The target is a Chloroflexota protein, Activator of Hsp90 ATPase homologue 1/2-like C-terminal domain-containing protein.

Target sequence, possibly a single domain: MSSVAVERSIWIAAPRERVWRAITEADQIMRWWGGDHWEISALEVGGQIKFGDPNDLMIARIAALEPPRRFVIEWPPQEQYHSIAMFTSYVLEEENGGTRLTVTETGFESLPDDIRQQRVEQTARGYAQVLESLKAYLERA

Starting minibinder: SEEDFKKLRELVKILKEAKKKGIPPETVAKELAKNPEYRKFLEHQAAIFFKQGNFFPKKDRKLLLEFFEEFLKQ

Predicted starting complex, target first:
């Protein structure tokens, strides 16, 4: 099978520092990712990102943090991904007066063979949509 | 987006009503899969669910997961 990771990239007409705040501040994440409950206890390696249904919160962890360039999330077990270990990396690079944001999600090799490619494709579609929302949020005049 | 969440909540309502009538989510998925008009829309909704479904109550997430896992097999 070709790929066991999802990678998507988008260019955003905003300074890297603004993109950084948008992806690391809970009140901003709510505006472009969506959902009505996000909390970040501390912006540091090992910090907790609490999100989801207030009656059944999920807890992700910050696995790496290199402001304003790199942010890595270790996701909690998720039923739609058969509770496999998954990581998402956000990398920000200055490009042409704006920011190139690349998201990479890994862990799909642990999925059952018969659903792995489908989940990779659906996840790629999901990130494409979420990144367009982030771009629209940040490029709003 | 909030519009995408609204559409997923509407799907949950449909699945709950079907379940009250004895029709499980998997059966609804198989029936909708027969109509190609729904394919593109539901593939889009599946992508939203896989990334953003954790914001739904646990019971609703279970209904959606049963539905989408079957739908995407079709």
């Amino acid at each position: 099978m070709s790929s066991v990771a999802v990678e998507r990239s988008i260019w955003i007409a905003a300074p890297r520092e603004r993109v950084w705040r948008a992806i690391t501040e809970a009140d901003q994440i709510m505006r472009w990712w969506g959902g009505d409950h996000w909390e970040i206890s501390a912006l540091e390696v090992g910090g907790q990102i609490k999100f989801g249904d207030p009656n059944d919160l999920m807890i992700a962890r910050i696995a790496a943090l290199e402001p304003p360039r790199r942010f890595v999330i270790e996701w909690p077990p998720q039923e739609q991904y058969h509770s496999i270990a998954m990581f998402t990396s956000y990398v920000l690079e200055e490009e042409n007066g704006g920011t190139r944001l690349t998201v990479t999600e890994t862990g799909f090799e642990s999925l059952p063979d018969d659903i792995r490619q489908q989940r990779v494709e659906q996840t790629a579609r999901g990130y494409a949509q979420v990144l367009e929302s982030l771009k629209a949020y940040l490029e709003r005049a | 987006s909030e519009e995408d969440f609204k559409k997923l909540r509407e799907l949950v309502k449909i699945l709950k009503e079907a379940k009250k009538k004895g029709i499980p989510p998997e059966t609804v998925a198989k029936e909708l899969a027969k109509n190609p008009e729904y394919r593109k829309f539901l593939e889009h909704q599946a992508a939203i669910f896989f990334k953003q479904g954790n914001f739904f109550p646990k019971k609703d997430r279970k209904l959606l997961l049963e539905f989408f896992e079957e739908f995407l097999k079709q």

All structures and binding effects described here are computer predictions, not laboratory measurements.

## Mutant 1: F49Q and Q52L

Would F49Q with Q52L tighten or loosen the starting design's grip on the target? Loosen it greatly, the prediction says. The binder's F49 only grazes the target's Q80, while Q52 rests against the target's W33 and hydrogen-bonds to its backbone. Leucine cannot form that bond, but the mutant has no reliable placement, and neither mutation can be blamed alone.

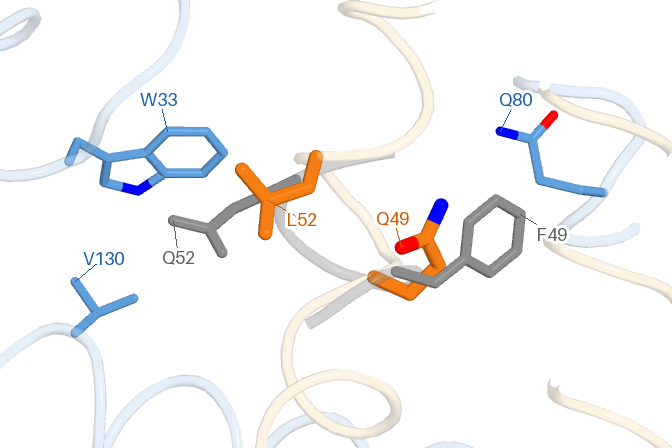
Q52L and F49Q near the target's W33, Q80 and V130, with old side chains gray, new ones orange and target residues blue. Here and below, any dashes link polar atoms that lie close in one sampled model; some don't hold up in repeat predictions, and the text doesn't count them.

## Mutant 2: N54G

What is the expected binding outcome of N54G? Probably diminished binding. The binder's N54 lies against the target's F51 and M58 and hydrogen-bonds to Q78 and the D53 backbone. Glycine only brushes this patch; having no side chain, it may also destabilize the binder's third helix.

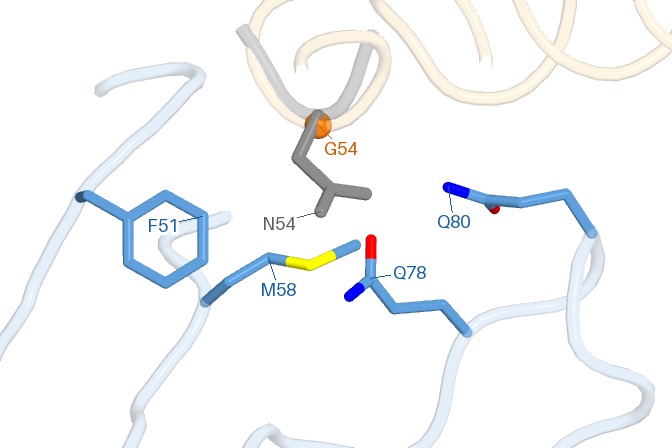
N54G beside the target's F51, M58, Q78 and Q80.

## Mutant 3: L65S

Could L65S weaken the interaction? Yes, it is predicted to weaken it severely. L65, in the binder's fourth helix, leans on the target's E79 and Q80. With serine, no dependable binding arrangement emerges, perhaps because it is too short to cover them.

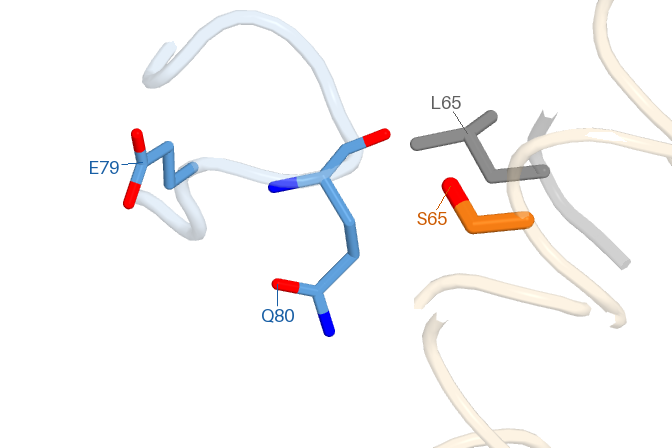
L65S beside the target's E79 and Q80.

## Mutant 4: F50D and L72V

Where does F50D with L72V stand against the best design so far? Behind it in predicted binding. The binder's F50 nestles against the target's Q80, R119 and Q122. Aspartate instead meets Y81 and forms a salt bridge with R119. At binder position 72, valine loses leucine's hold on the target's Q118 and Q122. Reduced nonpolar contact at either position could be responsible.

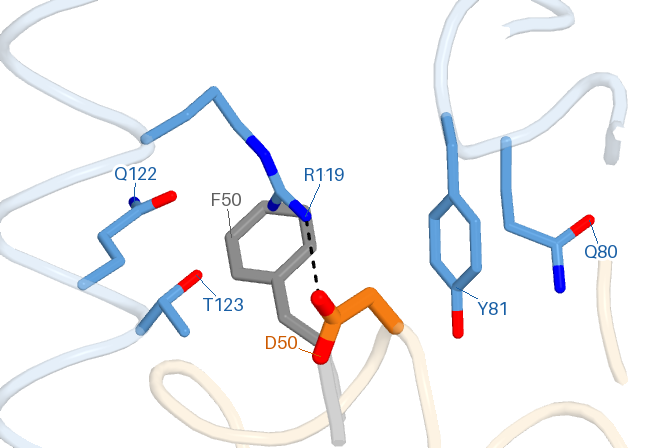
F50D among the target's Q80, Y81, R119, Q122 and T123.

## Mutant 5: N54A and E69D

Would N54A with E69D tighten or loosen the grip? Neither, likely, according to the prediction. Alanine keeps the contacts with the target's F51, M58 and D53, suggesting that the lost hydrogen bond to Q78 is dispensable. The binder's D69 retains the salt bridge to the target's R119, trading a hydrogen bond with H82 for contact with I115. Neither mutation is kept.

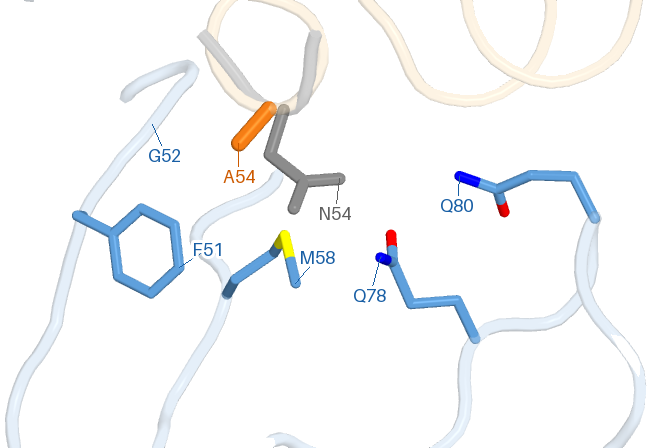
N54A beside the target's F51, G52, M58, Q78 and Q80.

## Mutant 6: A47E and F50I

What should A47E with F50I do to binding? Probably leave it unchanged. In the binder's third helix, E47 gains a salt bridge with the target's R125 and a hydrogen bond to Q129, but loses alanine's backbone bond to Q122. I50 preserves phenylalanine's contacts and adds the target's Y81. Gains and losses may cancel, and the starting design stays.

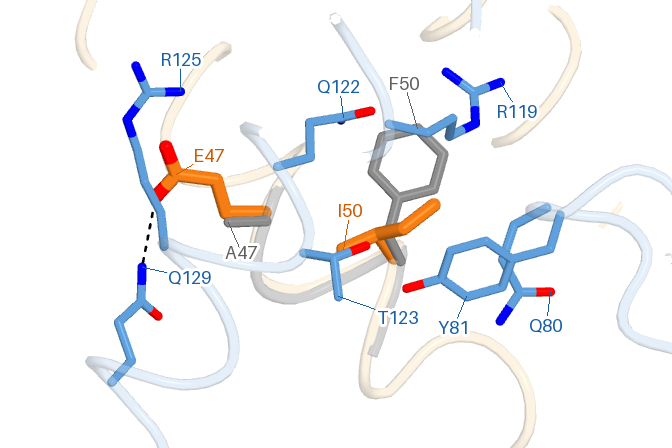
F50I and A47E with the target's Q80, Y81, R119, Q122, T123, R125 and Q129.

## Mutant 7: L8I

Could L8I weaken the interaction? Yes, the prediction is that it does. Neither side chain at this position in the binder's first helix steadily touches the target. Yet the binder shifts, losing hydrogen bonds to the target's Q122 and Q129 and bringing its own R39 near the like-charged target residue R125. Isoleucine's branching may alter how the binder's helices fit together.

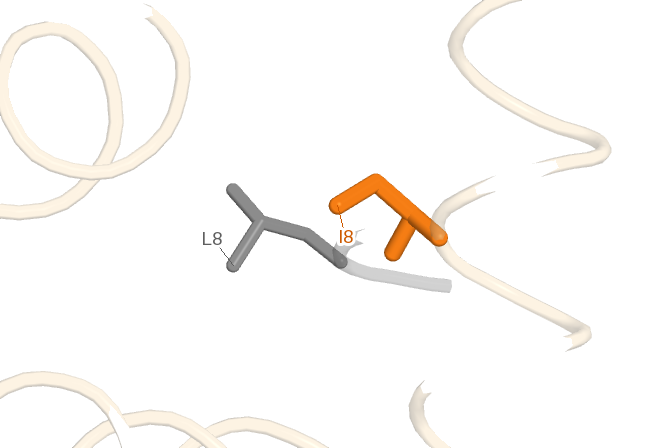
L8I, with no target residue near enough to show.

## Mutant 8: N54I and E69M

How does N54I with E69M compare with the best design so far? It falls behind in modelled binding. I54 still contacts the target's F51 and M58 and adds G52, but cannot hydrogen-bond to Q78. M69 gives up the salt bridge to the target's R119 and the hydrogen bond to H82. The missing charge is a plausible cause, though the two mutations are not separated.

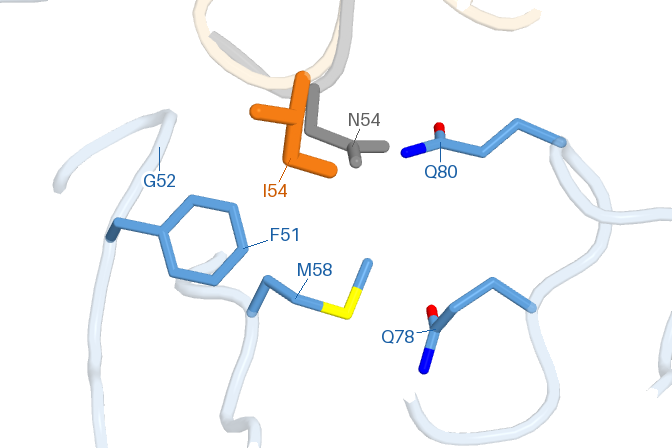
N54I beside the target's F51, G52, M58, Q78 and Q80.

## Mutant 9: F55L

Would F55L tighten or loosen the grip? Loosen it sharply, by prediction. F55, in the binder's third helix, sits against the target's G35, W38, F51 and G52, a glycine-rich, aromatic patch suited to a nonpolar group. The leucine mutant cannot be placed with confidence, so no contacts explain the drop.

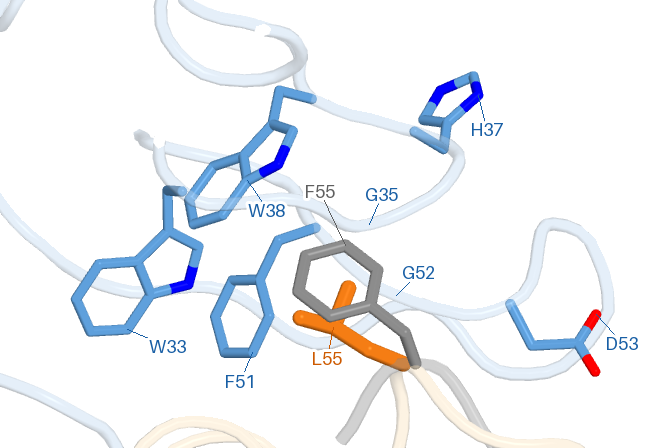
F55L among the target's W33, G35, H37, W38, F51, G52 and D53.

## Mutant 10: K51V

What is the expected binding outcome of K51V? Probably improved binding. The binder's K51 lies against the target's W33, G126 and Y127, forming a salt bridge with E105 and a hydrogen bond to Y127. Valine sacrifices both polar links, keeps the packing and adds T123. This partly aromatic site may prefer a compact nonpolar group to a charge that must shed water. K51V is carried forward.

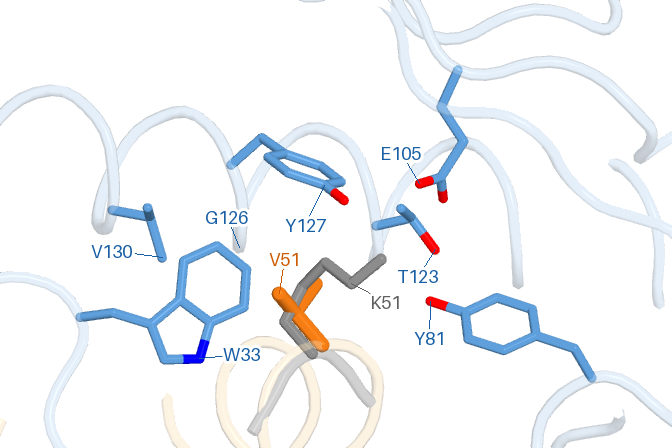
K51V among the target's W33, Y81, E105, T123, G126, Y127 and V130.

## Mutant 11: A47Y

Could A47Y weaken the interaction of the K51V design? Yes, the predicted loss is large. Both residues touch the target's R125; tyrosine also hydrogen-bonds to it and rests on Q122, but loses the backbone bond to Q122. The contacts hardly explain so large a drop, though a rigid ring may fit poorly where flexible glutamate seemed tolerated.

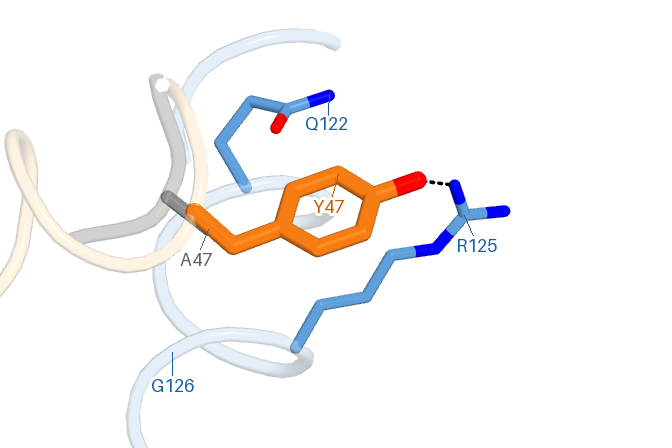
A47Y beside the target's Q122, R125 and G126.

## Mutant 12: F55S

Where does F55S stand relative to the best design so far? Behind it in computed binding. With V51 in the binder, F55 contacts the target's W33 as well as G35, W38, F51 and G52. Serine merely skims G35 and is presumably too small and polar for this patch.

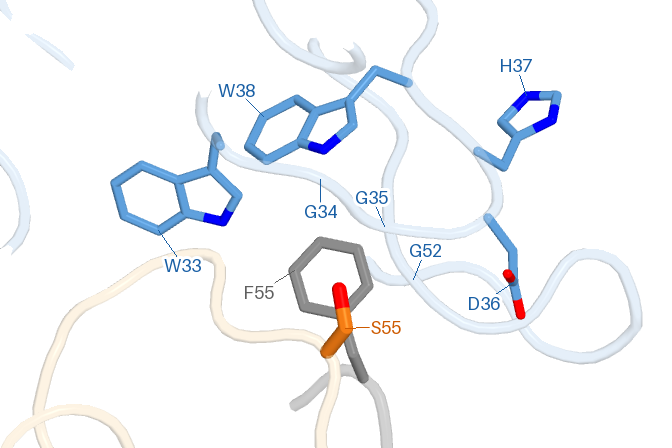
F55S near the target's W33, G34, G35, D36, H37, W38 and G52.

## Mutant 13: F55L with V51 present

Would F55L tighten or loosen the grip of the K51V design? Tighten it, the prediction says. Leucine keeps the target's W33, G35, W38 and F51, exchanging G52 for G34, and the binder's P57 gains contact with the target's D53. Only K51V distinguishes this mutant from mutant 9, so leucine's effect depends on position 51, one helical turn away. Perhaps valine lets the helix settle in a way that suits leucine. F55L is kept.

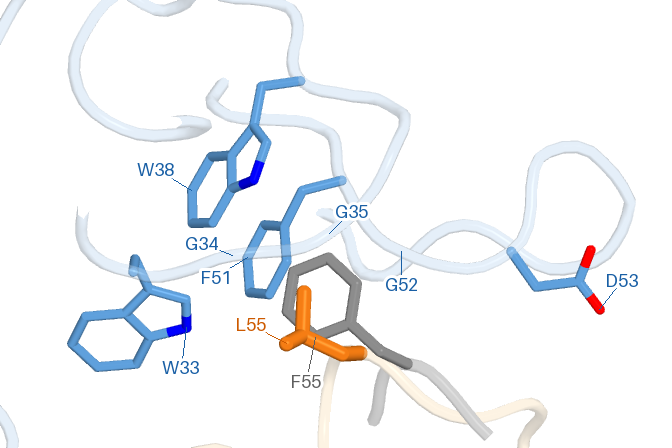
F55L among the target's W33, G34, G35, W38, F51, G52 and D53.

## Mutant 14: I48T

What effect is I48T expected to have? Probably diminished binding. The binder's I48 just reaches the target's Q129, and threonine forms a hydrogen bond with it. However, the binder's N54 loses the target's M58, and L55 loses G34 and F51. The new bond seems not to repay that lost packing.

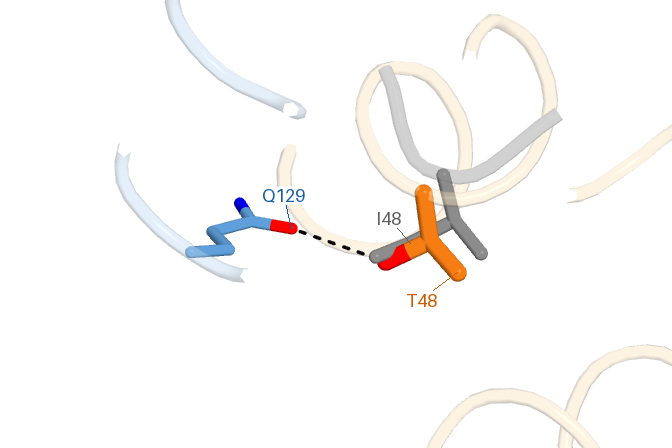
I48T beside the target's Q129.

## Mutant 15: L65N and E69D

Could L65N with E69D weaken the interaction? Unlikely; the pair is predicted to strengthen it. N65 keeps leucine's contact with the target's Q80 and adds a hydrogen bond to R119. D69 retains the salt bridge to R119 while moving from the target's H82 to I115. Two polar partners plausibly suit that arginine, although neither mutation is tested alone. Both are carried forward.

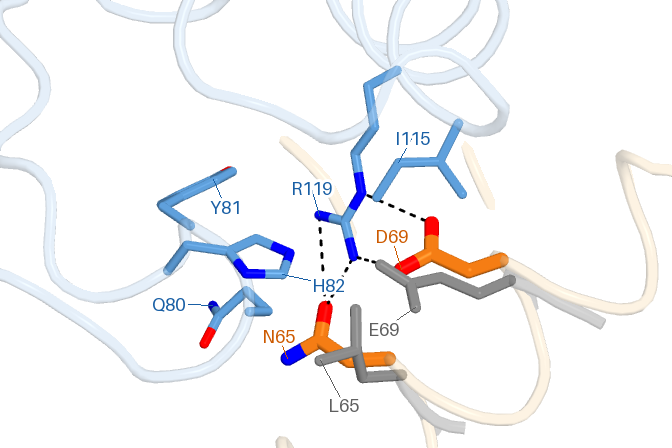
E69D and L65N with the target's Q80, Y81, H82, I115 and R119.

## Mutant 16: K58L and L72F

Where does K58L with L72F stand against the best design so far? Behind it in predicted binding. The binder's K58 makes a backbone hydrogen bond with the target's D56, whereas leucine scarcely reaches that residue. F72 touches the target's Q118 and Q122, just as leucine does. Removing a positive charge near an aspartate may hurt, but so may the bulkier ring.

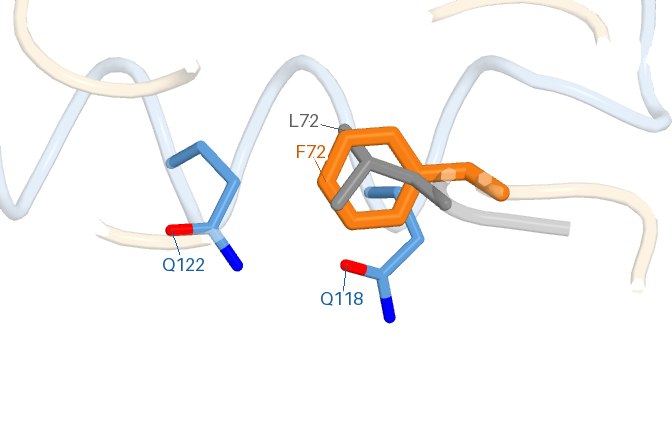
L72F beside the target's Q118 and Q122.

## What the predictions favor

The best design overall is mutant 15, carrying K51V, F55L, L65N and E69D. It has a confidently modelled interface and is predicted to bind far better than the starting design.

Final sequence: SEEDFKKLRELVKILKEAKKKGIPPETVAKELAKNPEYRKFLEHQAAIFFVQGNLFPKKDRKLLNEFFDEFLKQ

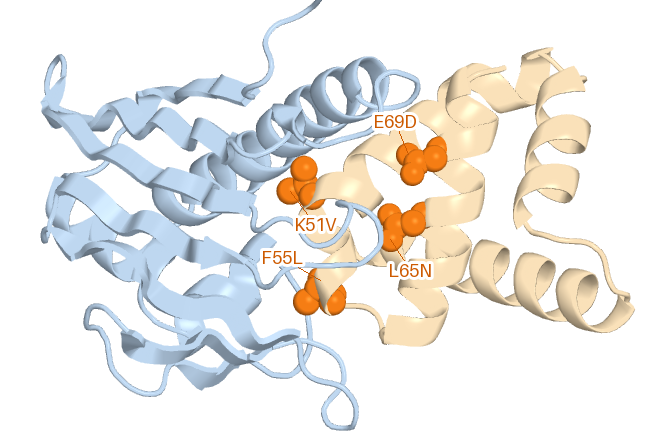
The final complex, with the target pale blue, the binder pale orange and the mutated side chains as orange spheres.

The binder's third and fourth helices carry the interface. In the third, the predictions favor compact, nonpolar V51 against the target's W33 and Y127, together with L55 against W33, W38 and F51. Position 50 appears to suit a sizeable nonpolar residue, and position 54 asparagine or possibly alanine. The binder's I48 and Q52 are worth retaining, the latter for its bond to the target's W33 backbone.

In the fourth helix, the predictions favor N65 and acidic D69 around the target's R119. They also support keeping K58 near the target's D56 and L72 against Q118 and Q122, though that evidence comes from paired mutations.

They disfavor tyrosine at binder position 47, threonine at 48, glycine at 54, serine at 55 or 65, leucine at 55 alongside K51, and even isoleucine at 8, away from the interface. An added hydrogen bond or salt bridge is not enough when nearby packing is lost.